Side-chain swaps in a minibinder against a bacterial DUF2442 domain-containing protein

Target sequence: MTHPIYKILSIKIIAPYTLELMFDDNTVKKIDFRNILHGEMFTPLKDLKLFNQVKIDPEVFTIVWPNGADFDPALLHDWEKHEKELVERLTLKDSIT

Starting binder, 63 residues: MKLTAYELKKLAKQILKERGADLEQKYELLRIFRQFLLDGNEEIDAEEFKAWFEKQVDEVKAA

Modelled complex:
């Protein structure tokens, strides 16, 4: 089974490190990113000024930050299914280093 | 020469553009790329990464 293709159409910053995302299937998700700010690409986003520069990449319709950090839209669309594993993987990388 | 994760992403996107990947192919290949980074493979040099990623593109386009 191929993964569904979702497009993120808009971003709203609704609290520190929390984004509201609207997808092309009319799904709206509110995601708190604080627990995933680990590892090479995501640790810099602890700086809220950098975090707040998030934008939509018009080539692939996902969120992207100026340092190149991004996400698979399908992961964000089904965030509740994926958050725990992602947090564990990113936190483990910090502990090893 | 080793590249940062950001430089690797830029190279991956350049390869996708040069190879004419459509949106579905871009989604699949960028997911493969993100998994590559999560697996801790950031210590690859540019030549090794390009060879590996172009092979992934070939496999996705053949599927």

The site consists largely of target loops. The binder's first helix faces Glu40, Met41, Asn67, Gly68 and the acidic Asp57, Glu59 and Asp70, while its second runs from target Ile5 and Val60 past Pro73 to the helical residues Leu86 to Lys93. None of these binders has been made or assayed, so all structures and outcomes are predictions. Each step alters the best design so far, called the parent.

The first step is Lys9Tyr/Lys13Tyr/Glu24Tyr/Leu38Tyr. Lys9 pairs with target Asp70 and Lys13 with target Asp57 and Glu59, while Glu24 touches target Ile5 and Leu38 rests on target Leu86 and Leu90. The modelled interface deteriorates sharply, and the binder cannot be placed reliably. Stripping positive charge from an acidic site may contribute, but no single swap can be blamed.

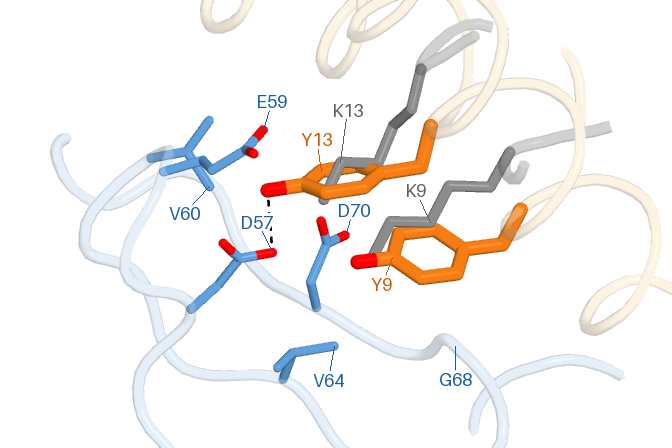
Lys9Tyr/Lys13Tyr near target Asp57, Glu59 and Asp70, with old side chains gray, new ones orange and target residues blue. Only one of the repeated predictions is pictured each time, with dashes for its possible hydrogen bonds; some don't hold up in repeat predictions, and the text doesn't count them.

Tyr6Leu/Lys13Asn replaces a ring lying against target Asn67 and Gly68, and the lysine paired with target Asp57 and Glu59. Predicted binding is essentially unchanged, and the parent stays. Leu6 still touches target Asn67, and Asn13 has no lasting partner. Binder Lys26 now pairs with target Glu59, which may offset the lost salt bridges.

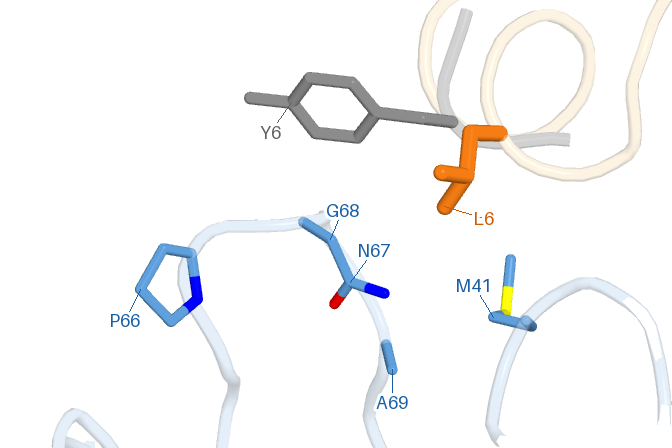
Tyr6Leu beside target Asn67 and Gly68.

In Tyr27Arg/Gln35Glu, the outgoing tyrosine contacts target Ile5, Val60 and Pro73 and hydrogen-bonds to the target backbone at Tyr6 and Val60; the glutamine only grazes target Arg89. The pair is expected to hurt binding and is dropped. Arg27 keeps the backbone bonds and the Pro73 contact but loses the other packing, while Glu35 forms a salt bridge with target Arg89. A charged group may be poorly suited to the partly nonpolar surroundings of position 27.

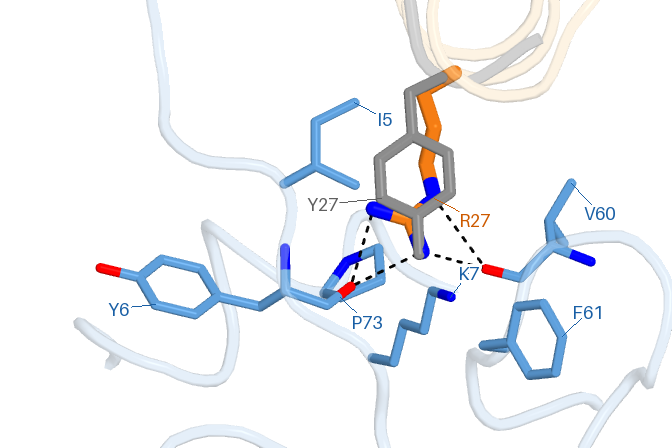
Tyr27Arg among target Ile5, Tyr6, Val60 and Pro73.

Tyr27Gln/Gln35Glu replaces the same backbone-bonded tyrosine and the same glutamine near target Arg89. The modelled interface improves, and this design becomes the parent. Gln27 and Glu35 make the same contacts as their counterparts in the previous step, and binder Leu23 gains contact with target Lys7. The two variants differ only at position 27, so glutamine is favored over arginine, probably because a compact, neutral amide bonds to the backbone without burying a charge. The gain over the start cannot be divided between the two swaps.

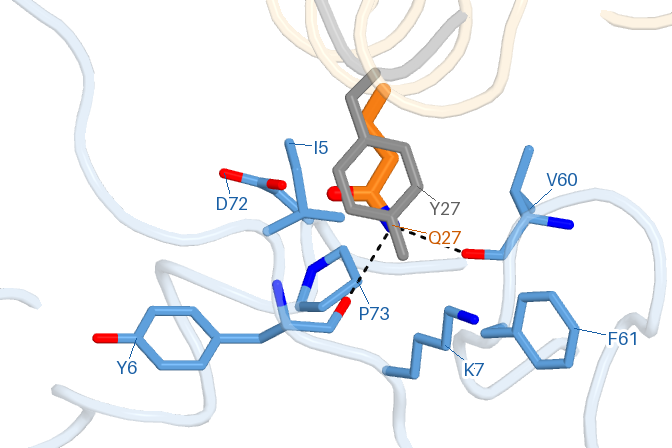
Tyr27Gln with target Ile5, Tyr6, Lys7, Val60 and Pro73.

Next comes Tyr6Lys/Lys13Phe/Lys17Arg/Asp45Pro. Binder Tyr6 lies on target Asn67 and Gly68, Lys13 pairs with target Asp57 and Glu59, and the other two have no regular partner. The set is expected to help, and all four swaps are carried forward. Phe13 lies against target Glu59 and Val60, binder Arg17 and Lys26 both pair with that glutamate, Lys6 touches target Asn67, and Pro45 stays off the interface. The benefit plausibly comes from covering nonpolar surface while neighbors take over the charge pairing.

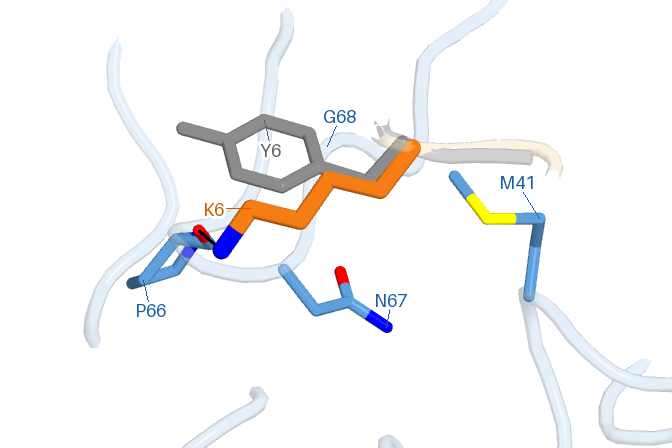
Tyr6Lys near target Asn67 and Gly68.

Phe13Ile/Glu24Tyr/Arg31Leu/Leu38Glu changes residues that touch, respectively, target Glu59 and Val60; Ile5; His3 and Asp72; and Leu86, Arg89 and Leu90. The modelled interface deteriorates severely. With no dependable bound arrangement, contacts cannot explain the result, although a carboxylate facing the target's leucines is one possible cost.

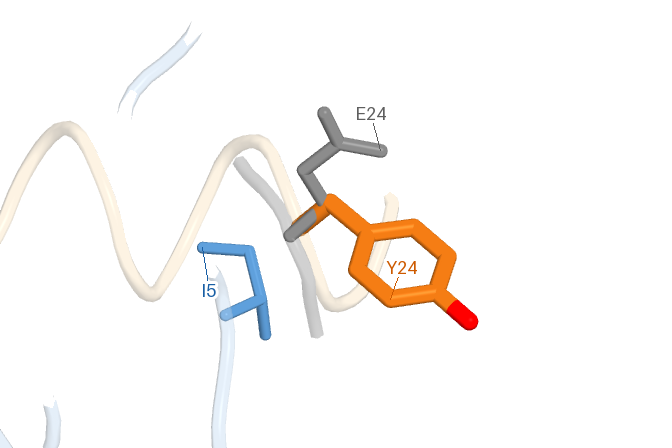
Glu24Tyr by target Ile5, with the variant laid onto the parent's pose.

Phe13Lys/Gln27Phe exchanges the ring on target Glu59 and Val60 and the amide bonded to the target backbone at Tyr6 and Val60. Together they are expected to hurt greatly. Lys13 recovers its original salt bridges, and Phe27 touches target Ile5 and Val60, but binder Leu23 loses contact with target Lys7 and Val60. A phenyl ring cannot make the backbone hydrogen bonds, which is probably part of the penalty.

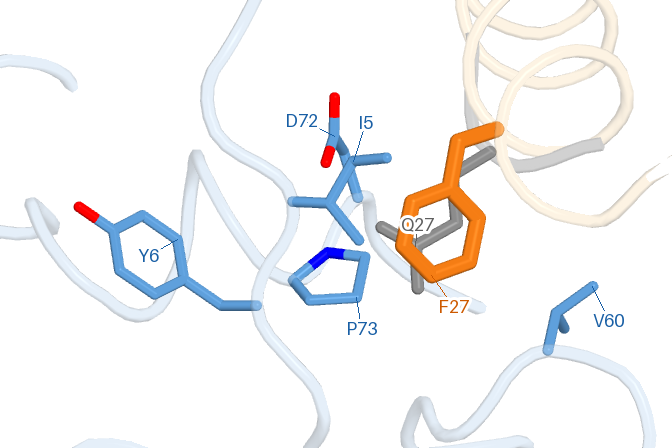
Gln27Phe among target Ile5, Tyr6, Val60 and Pro73.

In Lys9Val/Phe13Tyr, the lysine being replaced pairs with target Asp70 and bonds to the backbone of target Gly68, and the phenylalanine covers target Glu59 and Val60. The modelled interface deteriorates markedly. Val9 merely touches Gly68, and Tyr13 contacts Val60 and hydrogen-bonds to Asp70. That neutral hydroxyl seems a poor substitute for the lysine's charge, though the swaps are not tested apart.

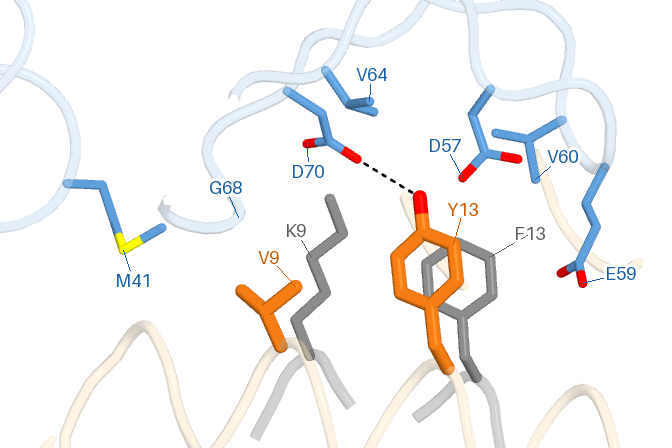
Lys9Val/Phe13Tyr with target Glu59, Val60, Gly68 and Asp70.

Ala5Pro/Phe13Met/Lys26Arg/Leu29Ala follows. Ala5 touches target Met41, Phe13 and Lys26 both meet target Glu59 and Val60, and Leu29 has no consistent target contact. The prediction is about level with the parent, which is retained. Pro5 touches target Glu40 and Met41, Met13 lies on target Glu59, and Arg26 bonds to that glutamate's backbone. Binder Leu30 settles against target Val60, perhaps replacing the packing lost there.

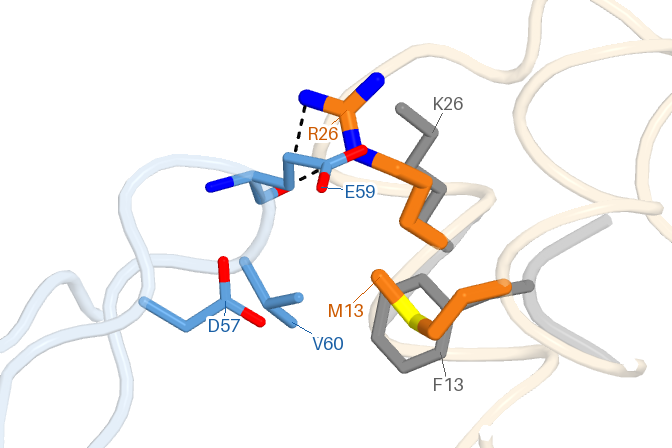
Phe13Met/Lys26Arg beside target Asp57, Glu59 and Val60.

Lys2Ile/Ala5Pro alters a loop residue outside the interface and the alanine on target Met41. The pair is expected neither to help nor to hurt, and is not kept. Ile2 finds no partner, and the added contact of Pro5 with target Glu40 appears to be worth little.

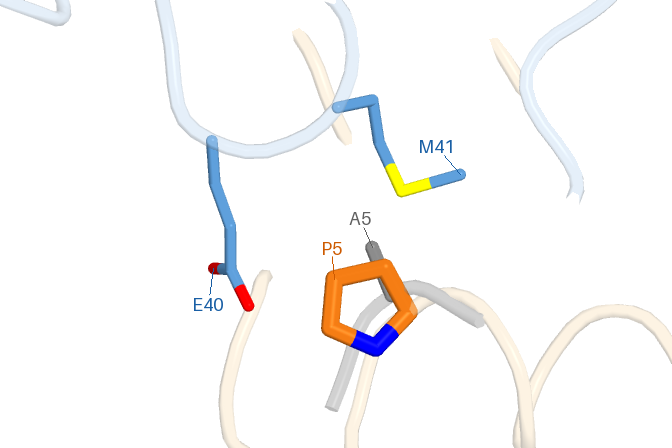
Ala5Pro next to target Glu40 and Met41.

Ala5Pro/Glu59Ala combines the same swap beside target Met41 with one at the binder's own Glu59, a third-helix residue that does not engage the target. Again the modelled interface holds steady and the parent stays. Pro5 touches target Glu40 and Met41, and Ala59 makes no contact. Proline thus looks tolerated here, probably because the start of a helix has little need of a backbone NH.

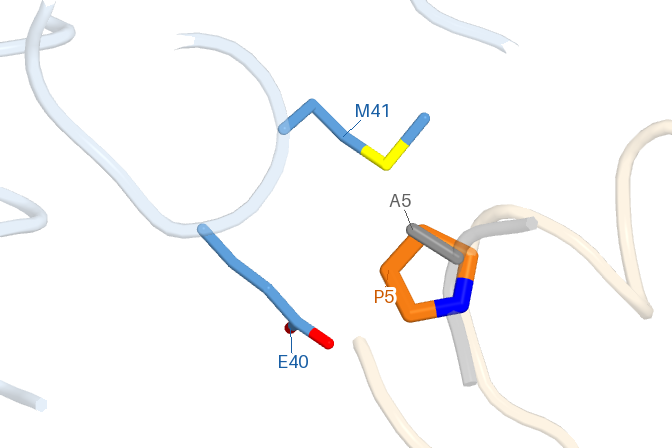
Ala5Pro with target Glu40 and Met41.

Arg17Pro/Lys26Ala replaces the residues that pair with target Glu59, of which the lysine also leans on target Val60. This step is expected to hurt badly, and it yields no trustworthy placement of the binder. Neither new side chain can form a salt bridge, and a proline this far into the first helix may also distort it.

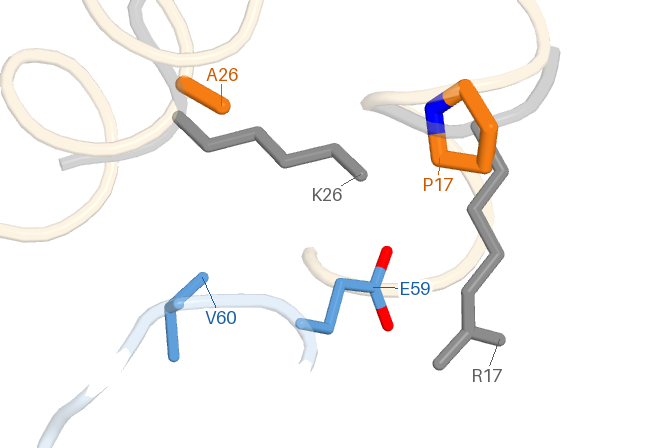
Arg17Pro/Lys26Ala near target Glu59 and Val60, with the variant superimposed on the parent's pose.

In Ala5His/Leu23Glu/Glu24Tyr/Arg34Trp, the old residues touch, in order, target Met41; Lys7, Val60 and Phe61; Ile5; and Asp70, Phe71 and Asp72. The modelled interface deteriorates steeply. His5 adds contact with target Gly68 and Tyr24 stays on target Ile5, but Glu23 trades its packing for a salt bridge to target Lys7, and Trp34 keeps only target Phe71. Binder Lys9 also loses its backbone bond. Losing the leucine's packing and the arginine's salt bridge to target Asp70 may well outweigh the additions.

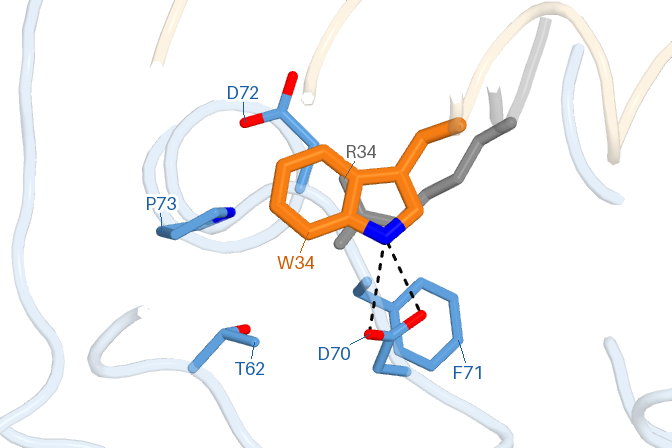
Arg34Trp beside target Asp70, Phe71 and Asp72.

The next step is Phe13Leu/Glu24Asp/Leu37Tyr/Glu42Met. Phe13 covers target Glu59 and Val60, Glu24 touches target Ile5, the Leu37 backbone bonds to target Lys93, and Glu42 pairs with that lysine while lying near the like-charged target Glu40. The combination is expected to hurt. Asp24 and Tyr37 preserve their contacts, and Tyr37 adds packing and a hydrogen bond at target Met41. However, Leu13 only brushes target Glu59 and Met42 has no partner, losses that may explain the decline.

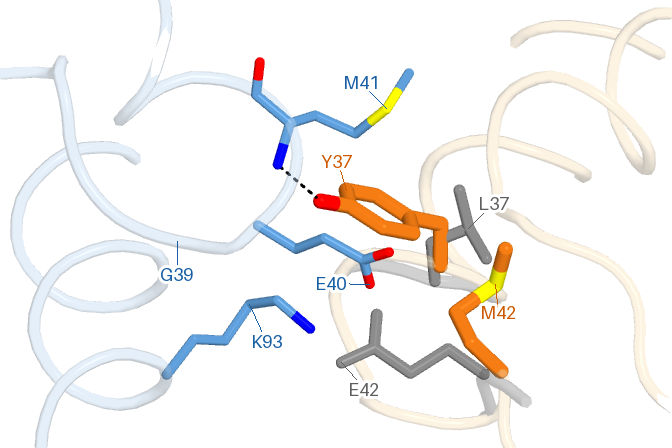
Leu37Tyr/Glu42Met with target Glu40, Met41 and Lys93.

Gln27His/Leu30Ile changes the amide bonded to target Tyr6 and Val60 and a leucine just within reach of that valine. The modelled interface deteriorates substantially. His27 still touches target Ile5 and Pro73 and bonds to Val60, but no longer to Tyr6, and Ile30 remains marginal. As in the Phe27 variant, binder Leu23 loses target Lys7 and Val60. This suggests that the fit at position 27 influences neighboring packing, though Ile30 may share responsibility.

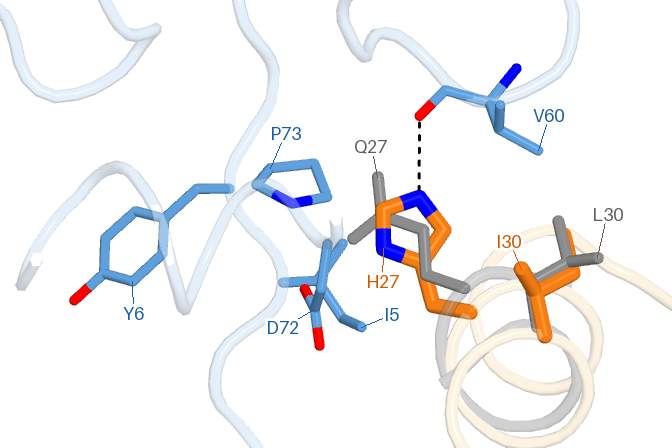
Gln27His/Leu30Ile among target Ile5, Tyr6, Val60 and Pro73.

Met1Gln/Glu43His involves two binder loop residues: Met1 has no target partner, and Glu43 sits close to the negative charge of target Glu40. The modelled interface improves, and both swaps are kept. His43 hydrogen-bonds to Glu40, the backbone of binder Ala5 regains its own bond to that residue, and Gln1 stays unengaged. Exchanging repulsion for a hydrogen bond is the likeliest cause, although neither swap is tested alone.

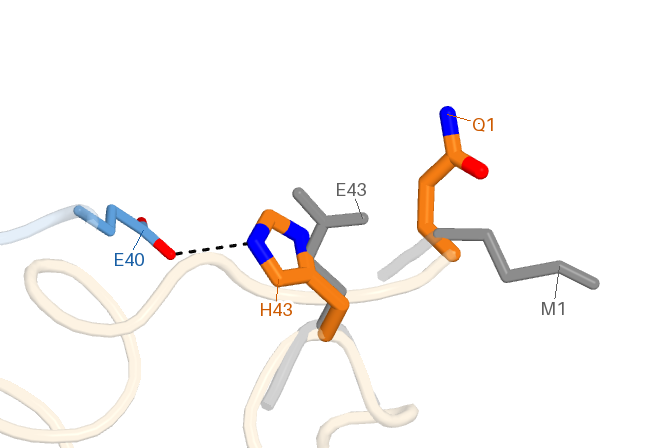
Met1Gln/Glu43His, shown with target Glu40.

This design is the best overall, with a confidently modelled interface and predicted binding far better than that of the start. It carries Met1Gln/Tyr6Lys/Lys13Phe/Lys17Arg/Tyr27Gln/Gln35Glu/Glu43His/Asp45Pro.

Final binder: QKLTAKELKKLAFQILRERGADLEQKQELLRIFREFLLDGNEHIPAEEFKAWFEKQVDEVKAA

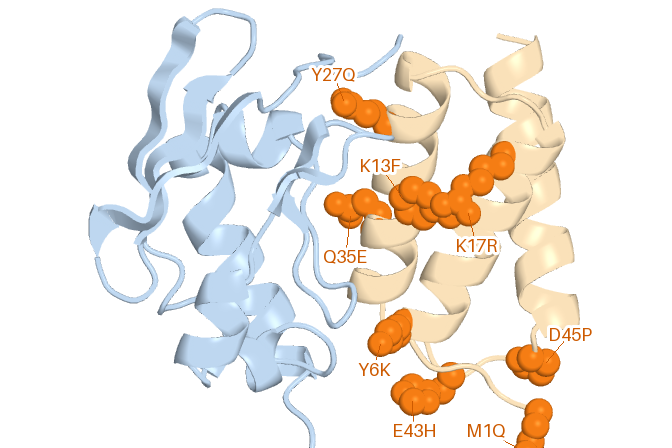
The final complex, with the target pale blue, the binder pale orange and side chains that differ from the start as orange spheres.

The predictions favor a binder that meets this target's acidic residues with positive charge: Lys9 and Arg34 toward target Asp70, and Arg17 and Lys26 toward target Glu59. At position 27 they favor glutamine, which is neutral and reaches the target backbone at both Tyr6 and Val60. Nonpolar packing comes from Phe13 and Leu23 around target Val60, and from Leu38 on target Leu86 and Leu90. The best model also sets Glu35 against target Arg89 and a hydrogen-bond donor, His43, against target Glu40.

Because the swaps come in groups, preferences at single positions are mostly inferred. Binder positions 5 and 6 appear to tolerate some change. The predictions argue against arginine, phenylalanine or histidine at 27, proline deep in the first helix, acidic residues at 23, 38 or 43, and removing positive charge opposite target Glu59 or Asp70 without a neighbor to take over.